A nanobody against a PqqD family chaperone

The target was a PqqD family chaperone of lasso peptide biosynthesis, from Bacillaceae. Its site was a largely hydrophobic surface where helices met strands, rimmed by polar and charged residues.

Target sequence: MIIMSKTELNIDLNTTVSQTPGHIVSDMNGEKVMLSVANGKYYNLGAIGGDIWGYIQKPITIDSLVNNLLTKYEVSKLDCQEQVESFLRVLKKEGLINIE

Starting nanobody: DVQLVESGGGLVQPGGSLRLSCAASGFTSSLGGMGWFRQAPGKEREFIGAINWKGGKTYYAISERGRFTISRDNSKNTLYLQMNSLRPEDTAVYYCAADKLLFPGFESEELFNYWGQGTLVTVSS

A model of the two together, with the target as the first chain:
Amino acid sequence: MIIMSKTELNIDLNTTVSQTPGHIVSDMNGEKVMLSVANGKYYNLGAIGGDIWGYIQKPITIDSLVNNLLTKYEVSKLDCQEQVESFLRVLKKEGLINIE
Amino acid sequence: DVQLVESGGGLVQPGGSLRLSCAASGFTSSLGGMGWFRQAPGKEREFIGAINWKGGKTYYAISERGRFTISRDNSKNTLYLQMNSLRPEDTAVYYCAADKLLFPGFESEELFNYWGQGTLVTVSS
Repeated sequence: MIIMSKTELNIDLNTTVSQTPGHIVSDMNGEKVMLSVANGKYYNLGAIGGDIWGYIQKPITIDSLVNNLLTKYEVSKLDCQEQVESFLRVLKKEGLINIE
Repeated sequence: DVQLVESGGGLVQPGGSLRLSCAASGFTSSLGGMGWFRQAPGKEREFIGAINWKGGKTYYAISERGRFTISRDNSKNTLYLQMNSLRPEDTAVYYCAADKLLFPGFESEELFNYWGQGTLVTVSS
């Protein structure tokens, strides 16, 4: 099975992301845990993943998402962007987000 | 800017124990988390577990059966993997991984941007 095309889709700062439906999120000791009814799975989003999930309730550009995270986390913009893009690719692979 | 060096690998008999170490350097204080992966011959790299660096919370792969324990020593910037009751199928190259942000619940190597060279563990009679 060739999986490279899904996990290697290019995402840039102008790309818009938003949640797909069918997922319920609860706070658990400062981290967010998701029950995806659509996927039949639980996901531990953690603290930062939970923040990202909250920011993408409505469509948002990756640039704006990264800028929001930089107000809370001490990382360079480049590092934050790189890691946000990696996380979003994983979420897309799991069917948890829309990319526009 | 981040460097990870694993140590502690070697030959061990079935049923034995081994502790791996991973020393981290080059972080400015923004280390988000570290974790362990392994790769057996001919297989894909497999998540073992990770630790949130600041808070010390550990996360283990769903398949993990409690034989492995992840810990850290903040004063030495060192991650540990304690492996007990080792079996021949645990033979693999063990990799330390790290990132400035930790996304623990997806067991994906794509979520770690810094990697060590690996240390070989062989479990054999």

The structures and binding outcomes described here all came from computation, not from measurement. Numbering is sequential along each chain and follows no antibody scheme.

In the starting model, the binder's CDR3 loop lay across the hydrophobic surface, while CDR2 reached target E31. Each variant added a binder mutation to the incumbent, the best design up to that point.

1. N to A at position 113 shortened a CDR3 residue that only grazed target Q83. The mutation was worth a look, because it improved predicted binding, and it was carried forward. Alanine remained just as marginal to Q83, so the contacts did not explain the gain.

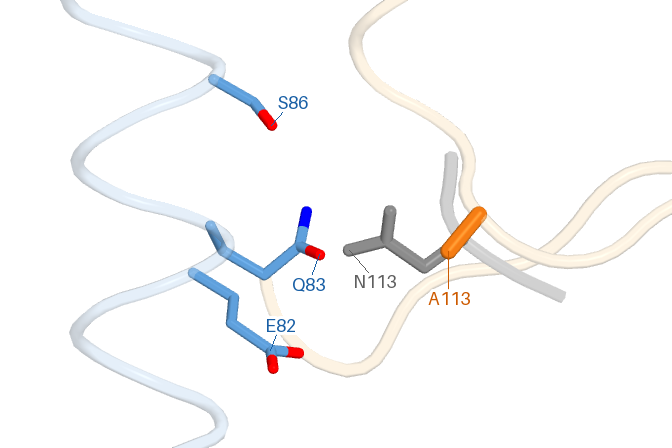
N to A at position 113 near target E82, Q83 and S86, with the old side chain gray, the new one orange and target residues blue. The close-ups each come from a single predicted structure, whose polar contacts are dashed; only those that persist from model to model count as bonds in the text.

2. D to T at position 99 replaced a CDR3 aspartate that lay against target Q83 and hydrogen-bonded to it. This variant, set against the incumbent, was a far weaker predicted binder and was dropped. It could not be placed reliably on the target, which left the cause unclear.

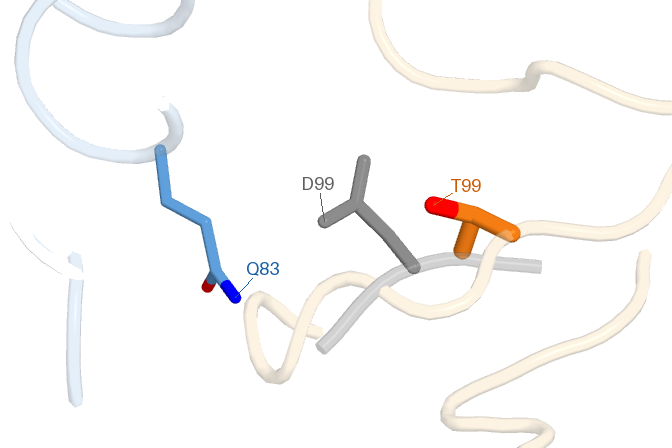
D to T at position 99, with target Q83.

3. G to T at position 55 added a side chain in CDR2, where glycine had no persistent target contact. The short version: likely better binding, and the variant became the incumbent. Threonine made no lasting contact either, so any benefit was presumably indirect, perhaps through loop shape.

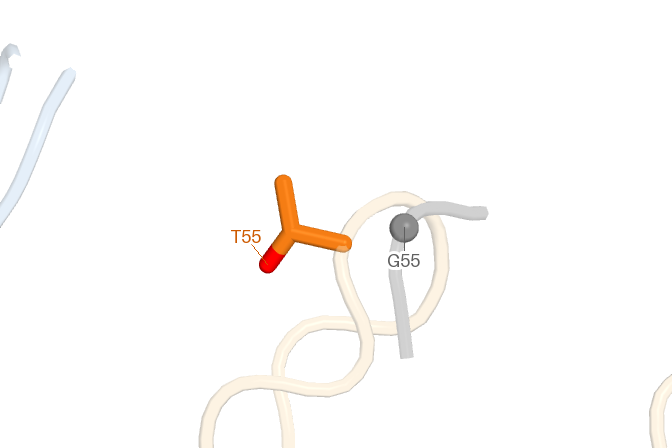
G to T at position 55, with no target residue near enough to draw.

4. L to K at position 111 replaced a CDR3 leucine resting on target S86, F87 and V90. The mutation merited attention because it severely impaired predicted binding, and it was discarded. No dependable bound arrangement emerged. A charged amine was probably costly to strip of water against this mostly nonpolar helix face.

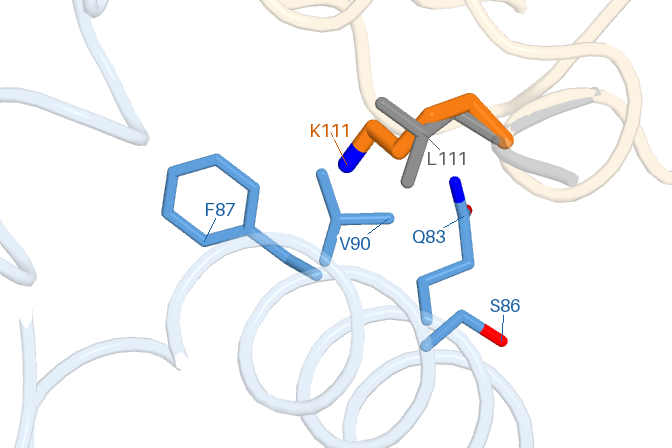
L to K at position 111, laid onto the earlier design's pose, with target Q83, S86, F87 and V90.

5. K to V at position 100 removed a CDR3 lysine that leaned on target D79 and formed a salt bridge with it. Set against the incumbent, the variant was an equivalent binder in the prediction, so lysine stayed. Valine touched target V75 and D79, and its nonpolar contact may have offset the lost charge pair.

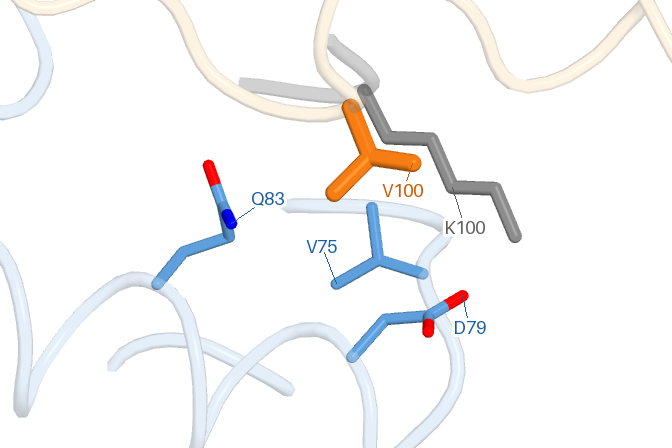
K to V at position 100, with target V75, D79 and Q83.

6. L to V at position 111 shortened the leucine spanning target S86, F87 and V90. In short, binding was likely worse, and leucine was retained. Valine reached only F87, suggesting that this position needed length as well as hydrophobicity.

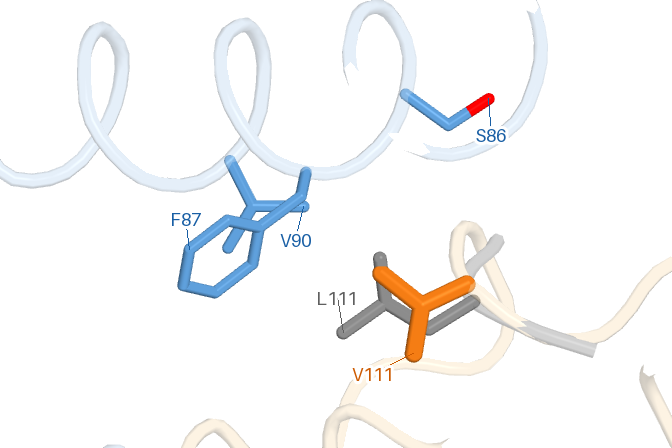
L to V at position 111, with target S86, F87 and V90.

7. D to T at position 99 came up again, removing the aspartate that touched and hydrogen-bonded to target Q83. It deserved a look because this time it improved predicted binding, and it was kept. Threonine preserved the hydrogen bond, although neither it nor binder F103 now packed against Q83. Only binder T55 distinguished this sequence from variant 2, so the reversal may have reflected coupling between loops or uncertainty in the modelling; the contacts did not settle it.

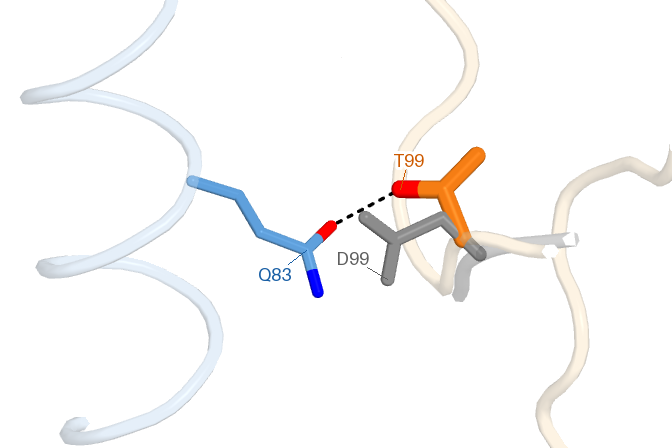
D to T at position 99, with target Q83.

8. L to Y at position 101 enlarged a CDR3 leucine that nestled against target I48, C80 and Q83, its backbone hydrogen-bonded to Q83. Compared with the incumbent, the variant was a much weaker predicted binder and was set aside. Tyrosine retained only packing against Q83. Binder K57 and Y59 also lost their packing with target E31, as did binder K100 with target V75. The ring probably did not fit and displaced the binder.

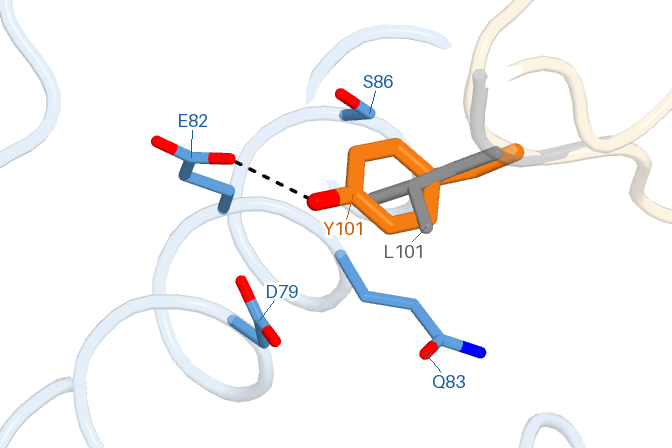
L to Y at position 101, the old binder laid onto the new pose, with target D79, E82, Q83 and S86.

9. L to I at position 101 exchanged that same leucine, beside target I48, C80 and Q83, for its isomer. The short version: likely far worse binding, and the incumbent stood. The model found no convincing placement. Together with the tyrosine result, this suggested a recess selective for shape, intolerant even of branching closer to the backbone.

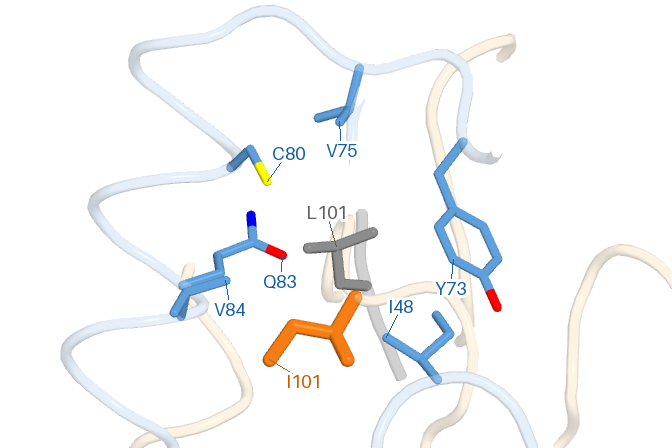
L to I at position 101, laid onto the earlier design's pose, with target I48, V75, C80 and Q83.

10. F to L at position 106 removed a CDR3 ring seated among target Y43, L45, F87, V90, L91 and L96. The mutation was notable because it greatly impaired predicted binding, and it was not kept. Leucine lost L45 and L96, although binder F103 regained contact with target Q83. The smaller side chain apparently underfilled the hollow between strand and helix.

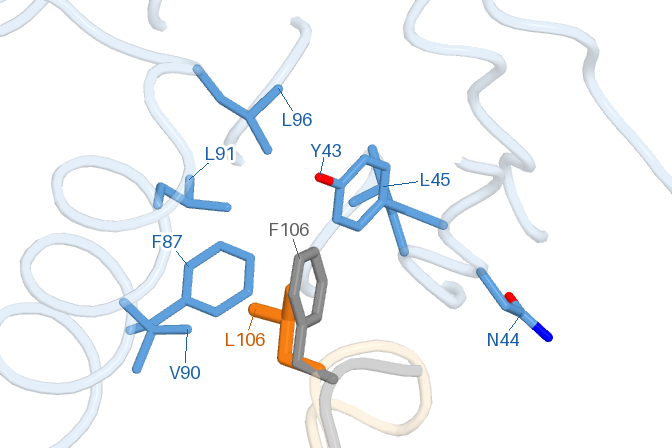
F to L at position 106, with target Y43, L45, F87, V90, L91 and L96.

11. Y to R at position 114 replaced a CDR3 tyrosine that merely brushed target D79. Set against the incumbent, the variant was a weaker predicted binder, and tyrosine stayed. Arginine formed no stable target contact despite the nearby acid. The contacts explained little, though the ring may have supported the loop's base.

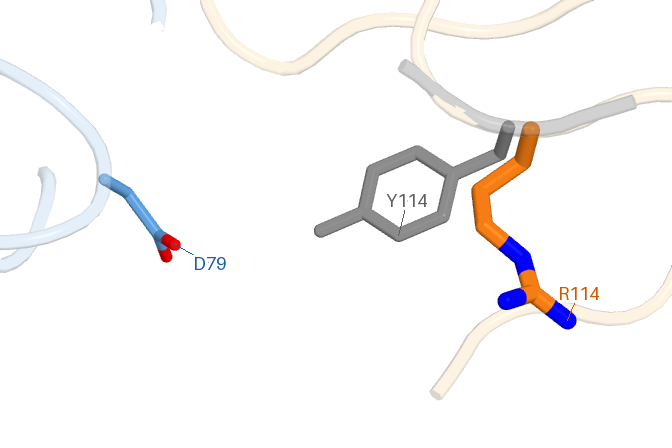
Y to R at position 114, with target D79.

12. G to N at position 105 altered a CDR3 glycine whose backbone hydrogen-bonded to that of target N44. In brief, binding was likely much worse, and glycine remained. No trustworthy complex was obtained. Such a close backbone approach may have depended on glycine's small size or conformational freedom.

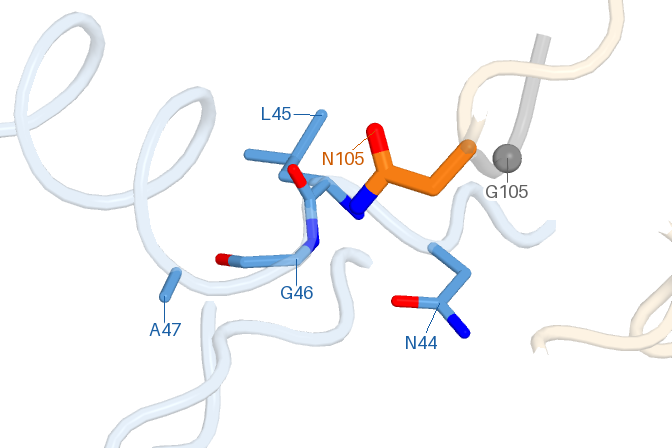
G to N at position 105, with target N44, L45, G46 and A47.

13. F to Y at position 103 added a hydroxyl to a CDR3 ring lying against target I48, G49, I52 and F87. It was worth examining because it sharply reduced predicted binding, and it was dropped. Tyrosine kept those neighbours and hydrogen-bonded to the backbone of target Q83, while binder Y59 lost its packing against target E31. The new bond probably did not repay the cost of fitting a polar group into a tight hydrophobic space.

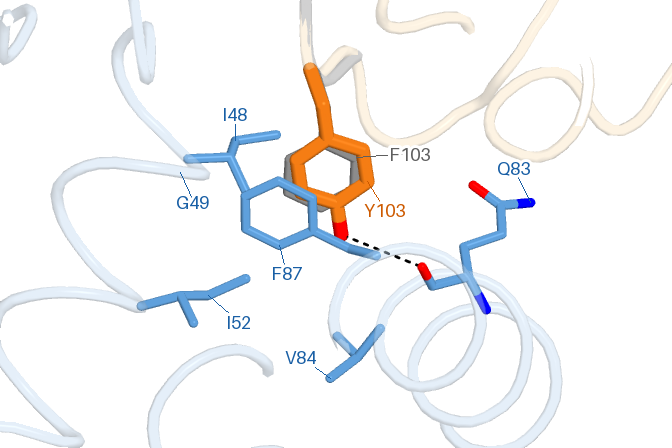
F to Y at position 103, with target I48, G49, I52, Q83 and F87.

14. Y to R at position 59 replaced a CDR2 tyrosine that rested on target E31 and hydrogen-bonded to it. Beside the incumbent, this variant was a far weaker predicted binder and was discarded. Its position on the target was unresolved. An opposite charge apparently could not substitute for the ring's packing and well-placed hydroxyl.

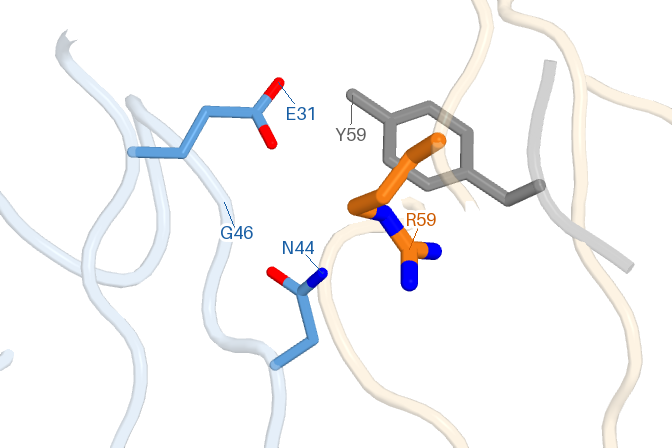
Y to R at position 59, with target E31, N44 and G46.

15. L to F at position 102 enlarged a CDR3 residue in glancing contact with target I48. The short version: likely better binding, and the mutation was carried forward. Phenylalanine likewise only skimmed I48, while packing lapsed between binder K57 and target E31 and between binder F106 and target L96. These changes did not account for the gain.

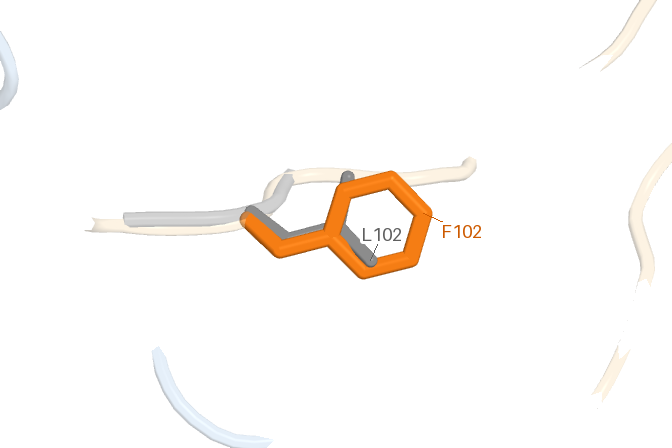
L to F at position 102, with no target residue near enough to draw.

16. F to M at position 106 put a flexible chain in place of the ring touching target Y43, L45, F87, V90 and L91. The mutation was of interest because it impaired predicted binding, and phenylalanine stayed. Methionine held only Y43 and V90. Like leucine, it seemed to lack the breadth to fill this hollow.

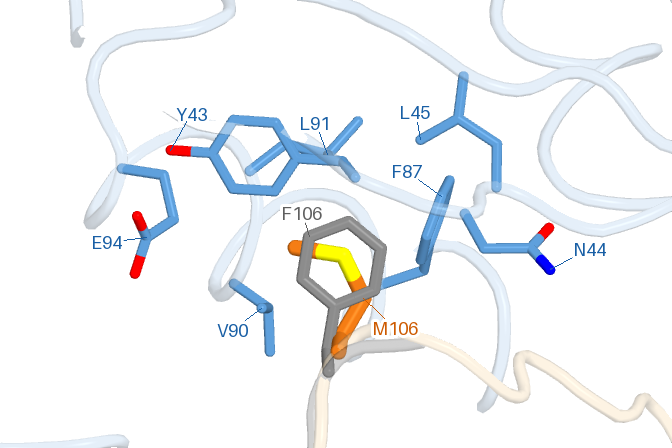
F to M at position 106, with target Y43, L45, F87, V90 and L91.

17. F to A at position 103 removed the ring lodged against target I48, G49, I52 and F87. The variant, set against the incumbent, was a far weaker predicted binder and was not adopted. Alanine touched only F87, and binder L111 lost target S86. New contacts from binder P104 to target N44 and from binder A113 to target Q83 presumably could not compensate for the emptied pocket.

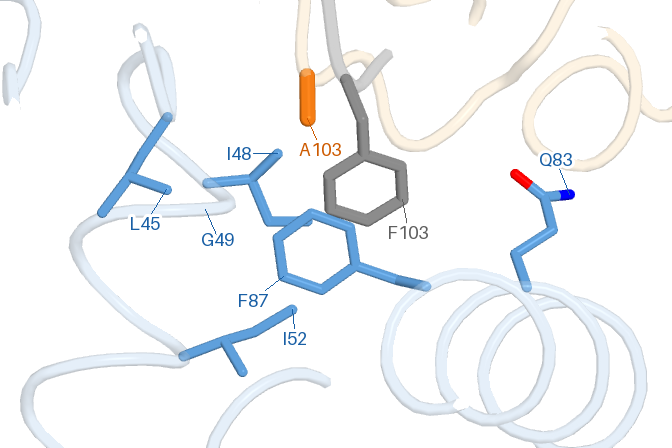
F to A at position 103, with target I48, G49, I52, Q83 and F87.

The best design overall was variant 15, which combined N to A at position 113, G to T at position 55, D to T at position 99 and L to F at position 102. It was predicted to bind far better than the starting nanobody, and its interface was modelled with confidence.

Final nanobody: DVQLVESGGGLVQPGGSLRLSCAASGFTSSLGGMGWFRQAPGKEREFIGAINWKTGKTYYAISERGRFTISRDNSKNTLYLQMNSLRPEDTAVYYCAATKLFFPGFESEELFAYWGQGTLVTVSS

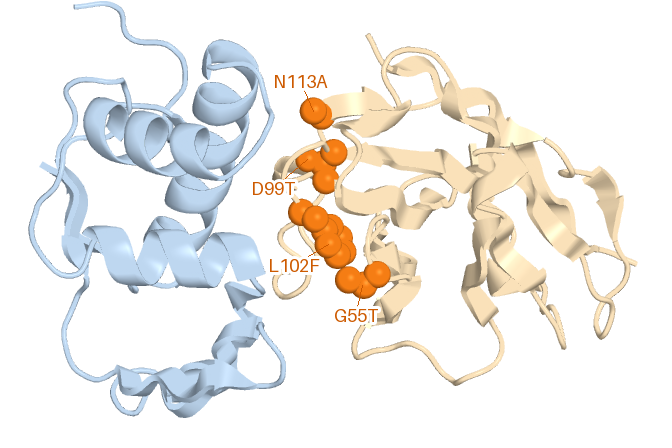
The final complex, with the target pale blue, the binder pale orange and side chains that differ from the start as orange spheres.

For this target, the predictions favored a closely fitted hydrophobic CDR3: leucine at 101 beside target I48 and C80, phenylalanine at 103 against target G49 and I52, phenylalanine at 106 between target Y43 and the helix, and leucine at 111 across target S86, F87 and V90. They also favored glycine at binder position 105 and tyrosine at 59, the latter facing target E31.

At the polar rim, binder T99 hydrogen-bonded to target Q83, though it was favored only once binder T55 was present. Modelled salt bridges joined binder K57 to target E31, binder K100 to target D79, and binder E110 to target R89 and K93. Of these, only K100 was varied, and valine served about equally well.

The predicted gains arose at or beyond the edge of the interface, mostly without an evident explanation in the contacts. In the core, the predictions favored keeping each side chain's size and shape, and avoiding added charge, buried hydroxyls, altered branching and smaller substitutes for the aromatic rings.